Researcher: The chemical problem here is a greasy, ring-rich surface. The target is a DUF4188 domain-containing protein from Bacillales, and the binder is a nanobody. The site offers tryptophans, phenylalanines and aliphatic side chains from helices, strands and loops, with few polar groups to hold on to. A binder has to cover that surface with side chains that fit it, and find what hydrogen bonds it can. The sequences are numbered sequentially along each chain, not by an antibody scheme.
Target sequence: MAAIHKGRYSAQIEGEFVVFIIGMRINWLWAIHKWLPVFNAMGPMIKELYQNPDTGFLGTEFMLNWRGVTLLQYWRSYDELEKYARGGLHLEAWKRFNTSIGSDGSVGIYHETYKAQSGSYETIYANMPKFGLAKVSSHVPSTGGMATSRRRMGGENEPAVETPQNP
Starting nanobody: EVQLVESGGGLVQPGGSLRLSCAASGSISGIFVMAWYRQAPGKGRELVAGILVTGITFYADSVKGRFTISRDNAKNTLYLQMNSLRPEDTAVYYCAFILIFLDLGDAVLYWGQGTLVTVSS

The two are predicted to dock like this:
Amino acid sequence: MAAIHKGRYSAQIEGEFVVFIIGMRINWLWAIHKWLPVFNAMGPMIKELYQNPDTGFLGTEFMLNWRGVTLLQYWRSYDELEKYARGGLHLEAWKRFNTSIGSDGSVGIYHETYKAQSGSYETIYANMPKFGLAKVSSHVPSTGGMATSRRRMGGENEPAVETPQNP
Amino acid sequence: EVQLVESGGGLVQPGGSLRLSCAASGSISGIFVMAWYRQAPGKGRELVAGILVTGITFYADSVKGRFTISRDNAKNTLYLQMNSLRPEDTAVYYCAFILIFLDLGDAVLYWGQGTLVTVSS
């Protein structure tokens, strides 16, 4: 059972990091034999990443959605992510997708990669367990001068708006 | 371990109806897909209908408009209402659940034992 942190919190991490969003879409729901293997390639890759902390992998969130799954991953750097993507289980899964599954449009795959640093992101968590960036970085109360999204992005606020105190 | 038990099969005349049930027991957290398959004598197993955890349903073309898949989340039971049955619907019907075990990084397909449906004039 995940611990719920009542109140408002934010996450801060030193230096640059990478947000990597990767997922699959089931285009043909009836074609279970086509999409189940794509799904099952994800588990071994996630296990490999947690077993090898020197890869630069910081953590992931696994999310089911209407037509598939999305992984939200955090990496120390783009170079480390790219090095991982070029080999190991990821390369084998990609080869299998291209040769046996992906040519008919029954399953889609995608990713988006974002490099982030101080001043280019903000987070807020209300009544949440540690989630996303907060699982792999600091987890601090978001009160007082950090009450607005603009201030958390490193900018100046509009005139202050009262924020409820944490419990 | 997940166990699936089908019931509700039997002999029915063309144009009749049957309702199949699939009761799931064991560790059933993480259900992603529940589906019905069927296998006619001498043929391969084919998908009949499915329902995603999100509630989205899908059907084989041969049964659209005649069959309805549904679930009872409180009882962990999957249903197939089969109306306007035809002789070509004769088959062993199998329940299948796909469970996702996020901490294992796995998706596992479980099968039931099957229930026979015979549509005979």
């Amino acid at each position: 059972m995940a611990a719920i942190h009542k109140g408002r919190y934010s996450a801060q991490i030193e230096g640059e990091f990478v947000v990597f969003i990767i997922g699959m879409r089931i285009n043909w729901l009836w074609a279970i034999h086509k999409w189940l293997p794509v799904f099952n390639a994800m588990g071994p890759m996630i296990k490999e990443l947690y077993q090898n902390p020197d890869t630069g992998f910081l953590g992931t969130e696994f999310m089911l959605n209407w037509r598939g799954v999305t992984l939200l991953q955090y990496w120390r750097s783009y170079d480390e992510l790219e090095k991982y993507a070029r080999g190991g289980l990821h390369l084998e899964a990609w080869k299998r997708f291209n040769t046996s599954i992906g040519s008919d449009g029954s399953v889609g795959i995608y990713h988006e990669t974002y490099k982030a640093q101080s001043g280019s992101y903000e987070t807020i968590y209300a009544n949440m367990p540690k989630f996303g960036l907060a699982k792999v970085s600091s987890h601090v109360p978001s009160t007082g001068g950090m009450a607005t999204s603009r201030r958390r992005m490193g900018g100046e606020n509009e005139p202050a708006v009262e924020t409820p105190q944490n419990p | 371990e997940v166990q699936l038990v089908e019931s509700g099969g039997g002999l029915v005349q063309p144009g009749g109806s049957l309702r199949l049930s699939c009761a799931a027991s064991g560790s059933i957290s993480g259900i992603f897909v529940m589906a019905w398959y069927r296998q006619a004598p001498g043929k391969g197993r084919e998908l009949v209908a499915g329902i995603l955890v999100t509630g989205i349903t899908f059907y084989a073309d041969s049964v659209k408009g005649r069959f309805t898949i549904s679930r009872d989340n409180a009882k962990n039971t999957l249903y197939l209402q089969m109306n306007s049955l035809r002789p070509e619907d004769t088959a062993v019907y199998y329940c299948a659940f796909i469970l996702i075990f996020l901490d294992l990084g796995d998706a596992v397909l479980y099968w039931g034992q099957g229930t026979l449906v015979t549509v005979s004039s």

Modeller: Structures and outcomes alike are computed here: the verdicts rest on predicted interface scores, not on measured affinities. In the starting model, CDR1 places F32 and V33 against the target's W35, with F32 also reaching the target's I26 and L64. CDR2 lines up L52, T54, I56 and F58 along the target's loop residues L29, W30 and W66. CDR3 supplies I98, I100, L102, G105 and A107, which face the target's helices and its strand residue F62. Framework residues Y37 and L47 add contacts to I32 and W30.

Researcher: Take G105->R first, in CDR3. It replaces the smallest residue with a long, positively charged one. How does that mutant compare with the starting design?

Modeller: Computed binding stays about level, so the starting design remains the parent sequence. G105 shares a backbone-to-backbone hydrogen bond with the target's G43. In the mutant that bond is no longer listed, and R105 only grazes G43. The long side chain finds no substantial new partner, which may be why nothing is gained.

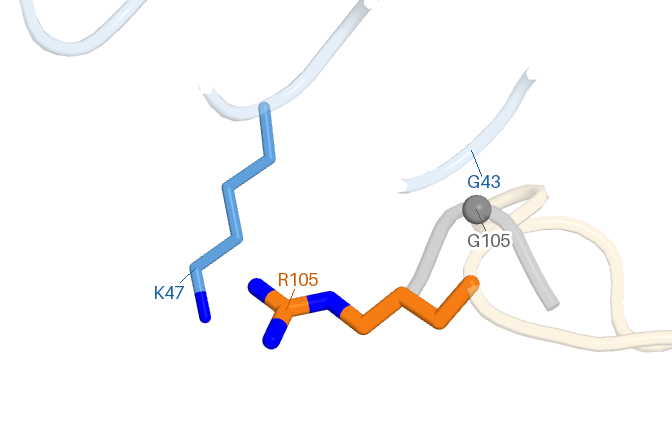
Close-up of the binder edit G105->R, with the old side chain in gray, the new one in orange, and the target's G43 and K47 in blue. Each close-up shows one of several predicted models, with close polar atoms joined by dashes; the description keeps to bonds found in a majority of the models.

Researcher: Next is F32->R in CDR1, an aromatic ring exchanged for a charged chain.

Modeller: This edit is predicted to diminish binding, and the parent sequence is unchanged. F32 sits against the target's I26, W35 and L64, all hydrophobic. For R32 the model gives no placement reliable enough to read contacts from. A likely reason is that a positive charge is poorly suited to such a nonpolar patch.

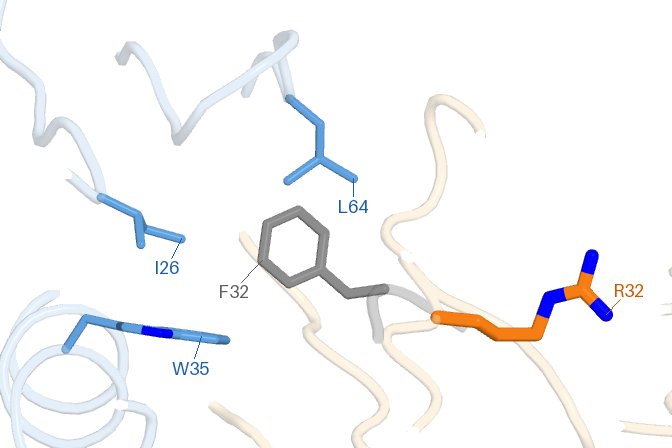
The F32->R variant laid onto the earlier design's pose, with the target's I26, W35 and L64.

Researcher: What about a double mutant in CDR3, I100->T/G105->F? One edit trims a hydrophobic side chain and makes it more polar, while the other adds a ring where there was no side chain.

Modeller: The pair comes out roughly even with the parent sequence, which stays in place. I100 touches the target's F39 and L64, whereas T100 keeps only F39. At the other position, the backbone hydrogen bond to G43 gives way to side-chain contacts from F105 to G43, I46 and F62. Perhaps the added hydrophobic contact offsets what the threonine loses, but the edits come together, so their separate effects are unknown.

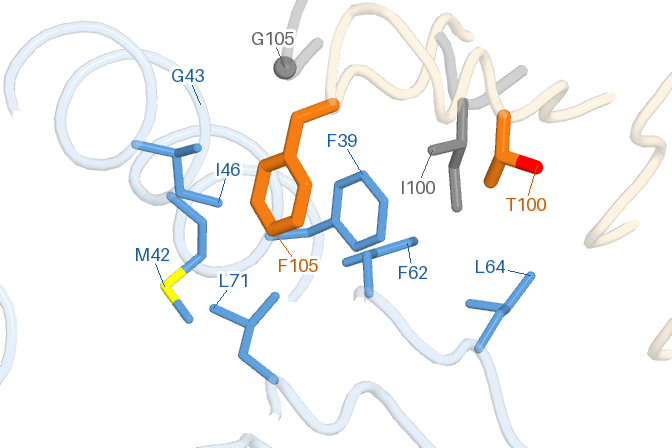
Close-up of the binder edits I100->T and G105->F, with the target's F39, M42, G43, I46, F62, L64 and L71.

Researcher: Back to CDR1 with F32->V. This one stays hydrophobic but is smaller and has no ring.

Modeller: The edit is computed to be unfavorable, and the parent sequence holds. F32 covers I26, W35 and L64 on the target, but V32 has no dependable modelled position. Since valine is nonpolar, charge can't be the whole story at this position. The loss of size and of the aromatic ring is a plausible cause.

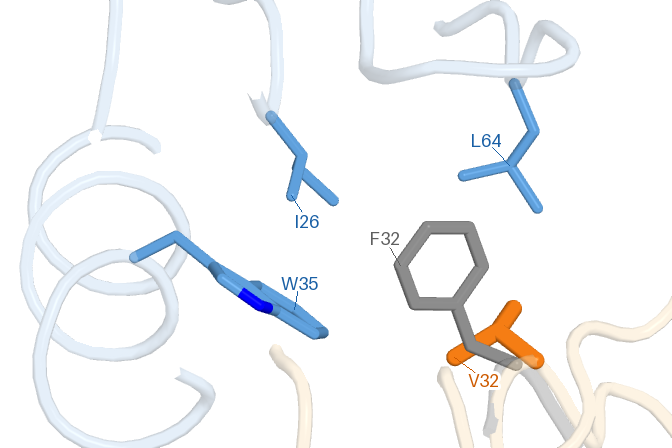
Close-up of the binder edit F32->V, with the target's I26, W35 and L64.

Researcher: Now F58->I/I98->L, one edit in CDR2 and one in CDR3. The first removes a ring, and the second only reshapes an aliphatic side chain.

Modeller: Computed binding goes down for this mutant, so neither edit is carried forward. F58 rests on the target's L29 and W30, while I98 contacts I32, W35 and L36. Neither replacement is placed with confidence. Losing the ring at 58 or changing the shape at 98 could each be responsible, and this mutant can't separate them.

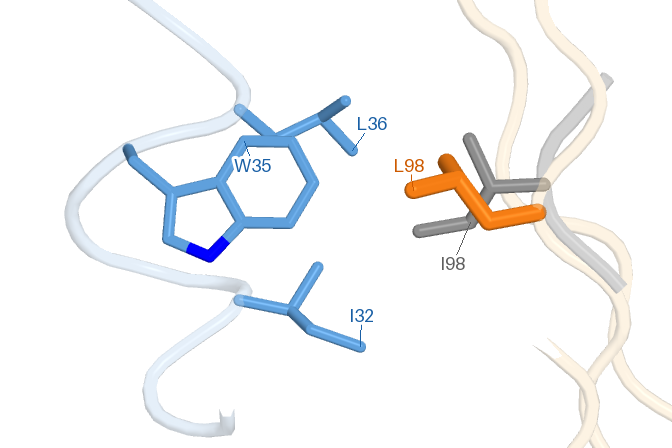
Close-up of the binder edit I98->L, with the target's I32, W35 and L36.

Researcher: T54->I in CDR2 swaps a small polar side chain for a larger, fully hydrophobic one. What does it do?

Modeller: It makes little difference to computed binding, and the parent sequence keeps T54. Both T54 and I54 lie against the target's W66. The contact survives the edit, which fits the level result. The extra hydrophobic bulk brings no additional listed partner.

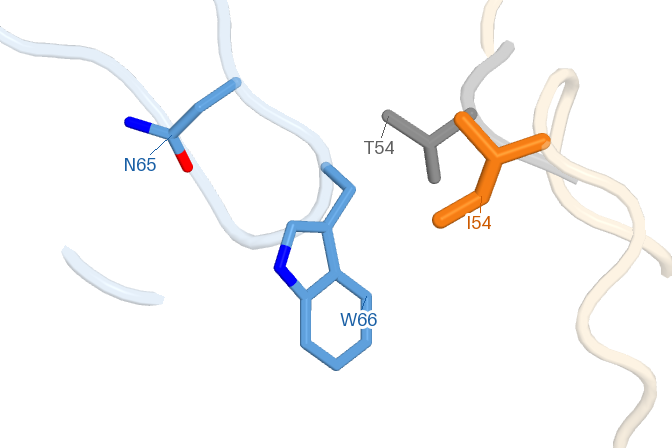
Close-up of the binder edit T54->I, with the target's N65 and W66.

Researcher: Position 105 in CDR3 again, this time G105->I, a branched aliphatic side chain with no charge and no ring.

Modeller: This edit is predicted to boost binding, and it is carried forward: the parent sequence now has I105. G105 offers only its backbone hydrogen bond to the target's G43. I105 instead makes side-chain contacts with M42, G43, I46 and F62. The likely benefit is a hydrophobic side chain meeting a largely hydrophobic surface where glycine had nothing to offer.

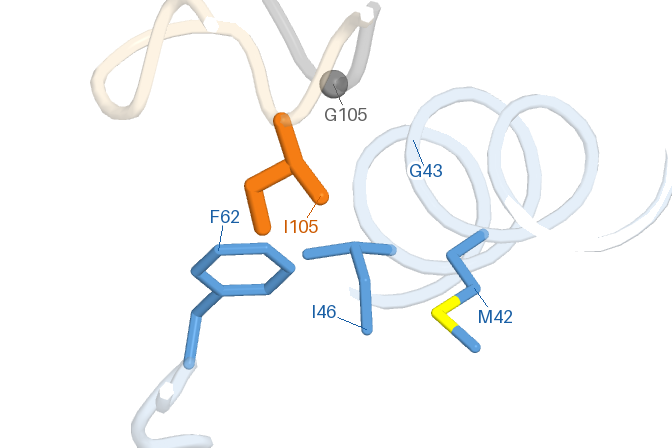
Close-up of the binder edit G105->I, with the target's M42, G43, I46 and F62.

Researcher: With I105 in place, consider F32->M/T54->V. Methionine is long and flexible, and valine is close to threonine in size but lacks its hydroxyl.

Modeller: The pair is computed to be unfavorable, so the parent sequence retains F32 and T54. The former touches the target's I26, W35 and L64, and the latter touches W66. Neither M32 nor V54 settles into a trustworthy pose. Methionine's lack of a ring may matter, but the drop can't be assigned to one edit from this mutant.

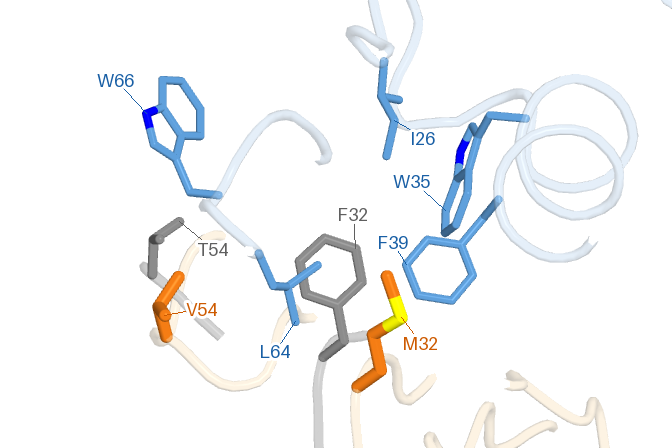
Close-up of the binder edits F32->M and T54->V, with the target's I26, W35, F39, L64 and W66.

Researcher: I56->V in CDR2 is a gentle edit, shortening an aliphatic side chain by one carbon.

Modeller: Computed binding hardly moves, and I56 stays in the parent sequence. Isoleucine and valine both contact the target's W66. The two are similar in shape and equally nonpolar, so a level result is what one would expect.

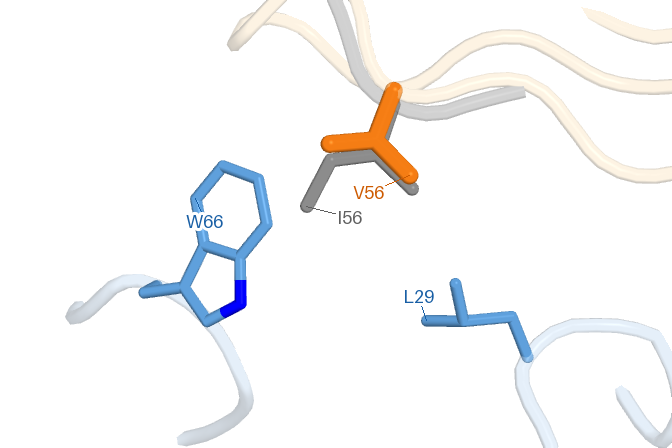
Close-up of the binder edit I56->V, with the target's L29 and W66.

Researcher: The next mutant is T54->L/A107->I. It enlarges one side chain in CDR2 and another in CDR3.

Modeller: Computed binding goes down by a large margin, and both edits are dropped. T54 contacts the target's W66. A107 does two jobs: its small side chain meets F39, and its backbone makes a hydrogen bond to N40. After the edits, neither residue has a confident placement. Added bulk at 107 might disturb a close fit, though the mutant doesn't show how much each edit contributes.

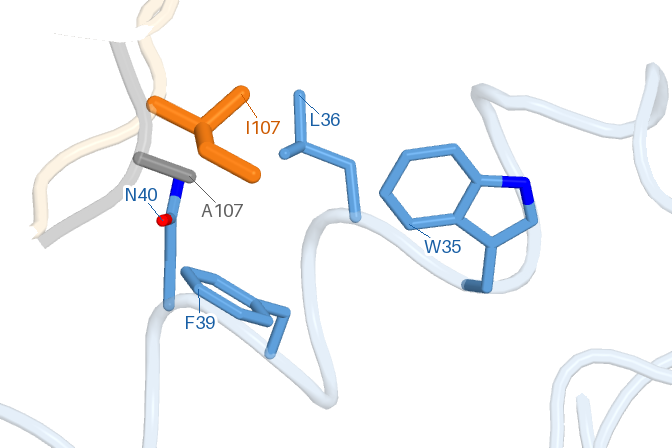
Close-up of the binder edit A107->I, with the target's W35, L36, F39 and N40.

Researcher: L102->W puts the bulkiest natural side chain into CDR3. The target surface is rich in rings, so how does it fare?

Modeller: The edit is predicted to diminish binding, leaving L102 in the parent sequence. Leucine makes contact with the target's F62, while W102 can't be placed reliably. Tryptophan may simply be too large for the space available at this position.

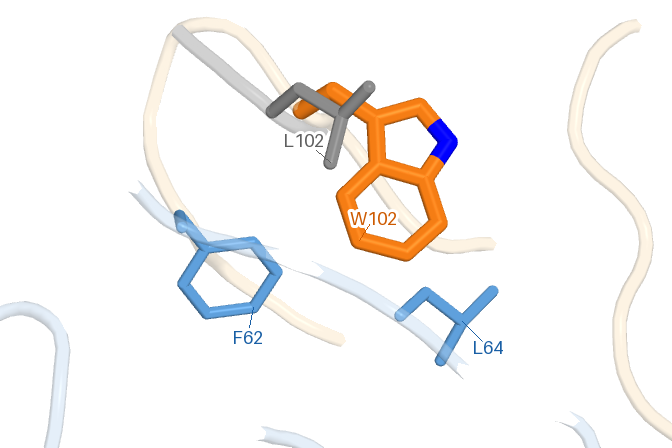
Close-up of the binder edit L102->W, with the target's F62 and L64.

Researcher: I98->V, on its own this time, trims one carbon from a CDR3 side chain.

Modeller: The mutant scores about as well as the parent sequence, which is kept. In the current parent, I98 contacts the target's I32 and W35; V98 is listed against I32 only. Elsewhere, the binder's L109 gains a contact with L36, while F32 loses one with L64. These small exchanges may roughly cancel.

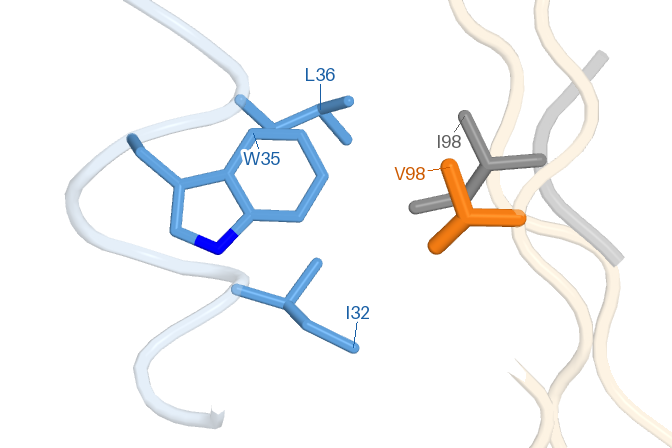
Close-up of the binder edit I98->V, with the target's I32, W35 and L36.

Researcher: D106->K, also in CDR3, reverses a charge from negative to positive. What follows?

Modeller: Computed binding goes up, and K106 joins I105 in the parent sequence. The contacts don't explain the gain. Both D106 and K106 only skim the target's F39 and N40. Away from the edit, L102 picks up L64 while F32 gives it up, which looks like an even trade. The change of charge may matter, but that remains a guess.

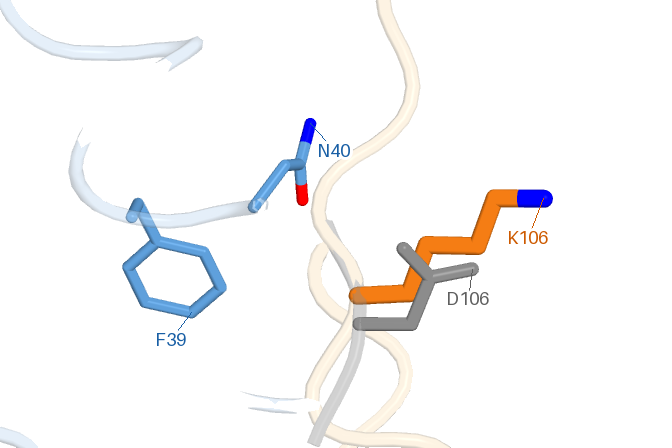
Close-up of the binder edit D106->K, with the target's F39 and N40.

Researcher: Next comes V33->L/I98->V, which lengthens a CDR1 side chain and shortens a CDR3 one.

Modeller: The pair is computed to be favorable, so both edits enter the parent sequence alongside I105 and K106. V33 sits on the target's W35, and L33 shifts to I32. Position 98 keeps both I32 and W35 after the edit. In addition, the side chain of the binder's Y37 now hydrogen-bonds to the backbone of W30, and L109 reaches I32. I98->V alone was about level in an earlier parent, so V33->L, or the combination, may matter more. V33->L is never isolated, however.

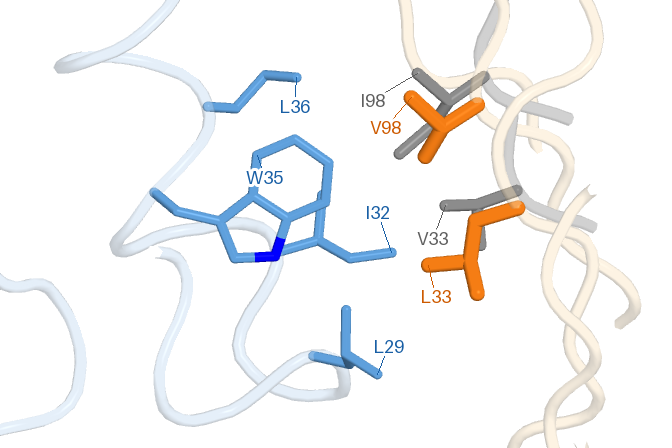
Close-up of the binder edits V33->L and I98->V, with the target's L29, I32, W35 and L36.

Researcher: On this updated parent, what does F32->L do in CDR1? It keeps a fairly large hydrophobic side chain but removes the ring.

Modeller: It is predicted to diminish binding strongly, and F32 remains. In this parent, F32 contacts the target's I26, W35 and W66; L32 retains only W35. The smaller, nonaromatic side chain probably can't cover the same patch.

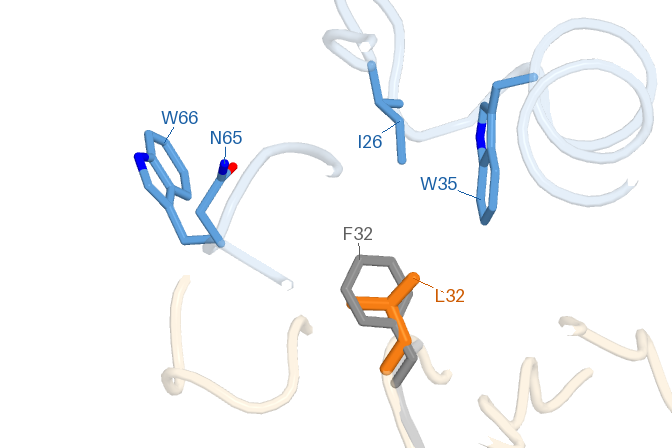
Close-up of the binder edit F32->L, with the target's I26, W35, N65 and W66.

Researcher: And L102->E/L104->E, which puts two negative charges into CDR3 in place of two leucines?

Modeller: Computed binding is essentially unchanged, and the parent sequence keeps both leucines. L102 touches the target's F62 and L64, while E102 holds on to F62 alone. Residue 104 is at the margin, just brushing G43 before and after. The contacts don't say why losing two hydrophobic side chains costs so little.

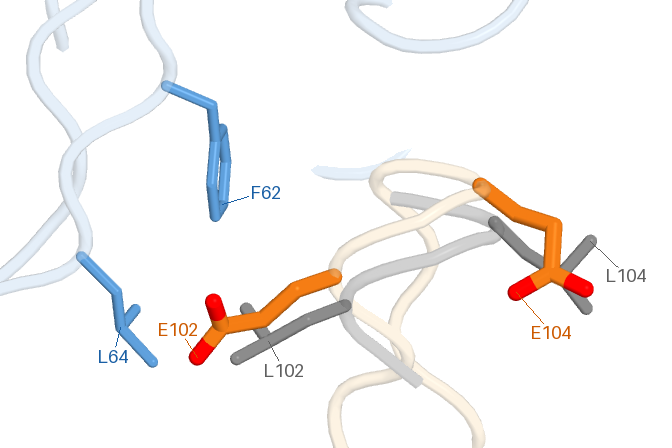
Close-up of the binder edits L102->E and L104->E, with the target's F62 and L64.

Researcher: Which sequence stands as the best overall?

Modeller: The parent carrying V33->L, I98->V, G105->I and D106->K. It is predicted to bind far better than the starting design, with moderate confidence in its modelled interface.
Best design: EVQLVESGGGLVQPGGSLRLSCAASGSISGIFLMAWYRQAPGKGRELVAGILVTGITFYADSVKGRFTISRDNAKNTLYLQMNSLRPEDTAVYYCAFVLIFLDLIKAVLYWGQGTLVTVSS

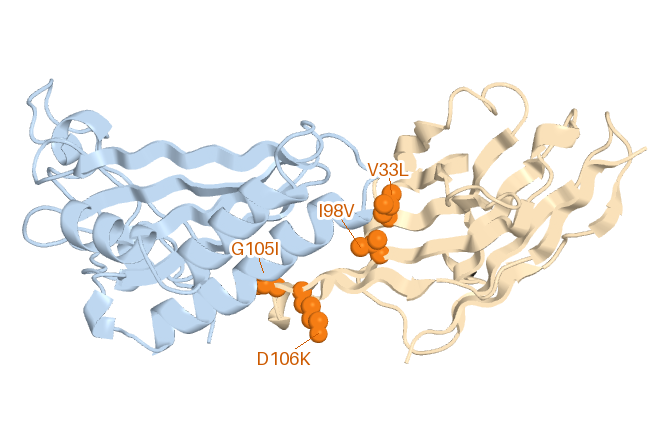
The whole final complex, with the target in pale blue, the binder in pale orange, and the side chains that differ from the start as orange spheres.

Researcher: So what does this target want from a binder, as far as the predictions go?

Modeller: They favor an aromatic anchor at binder position 32, set against the target's I26 and W35. Arginine, valine and leucine each lower computed binding there, and methionine does so in a pair. Phenylalanine is the side chain to keep.

Position 105 favors a medium-sized aliphatic side chain facing M42, G43 and F62. Isoleucine helps on its own, arginine is neutral, and phenylalanine is neutral alongside I100->T. At 33 and 98, leucine with valine is favored as a pair around I32 and W35. Lysine at 106 is also favored, for reasons the contacts leave open.

CDR2 needs to cover W66, and there is some latitude: isoleucine is tolerated at 54, and valine at 56. F58 is best left against L29 and W30, though its only edit comes with another.

Avoid charge at 32 and tryptophan at 102. Charge isn't ruled out everywhere, since glutamates at 102 and 104 together are tolerated. Be wary of enlarging A107, which meets F39 and hydrogen-bonds through its backbone to N40; the evidence there is a paired edit, so the doubt stays. In short, the predictions favor hydrophobic side chains matched in size to each spot, not simply the largest ones.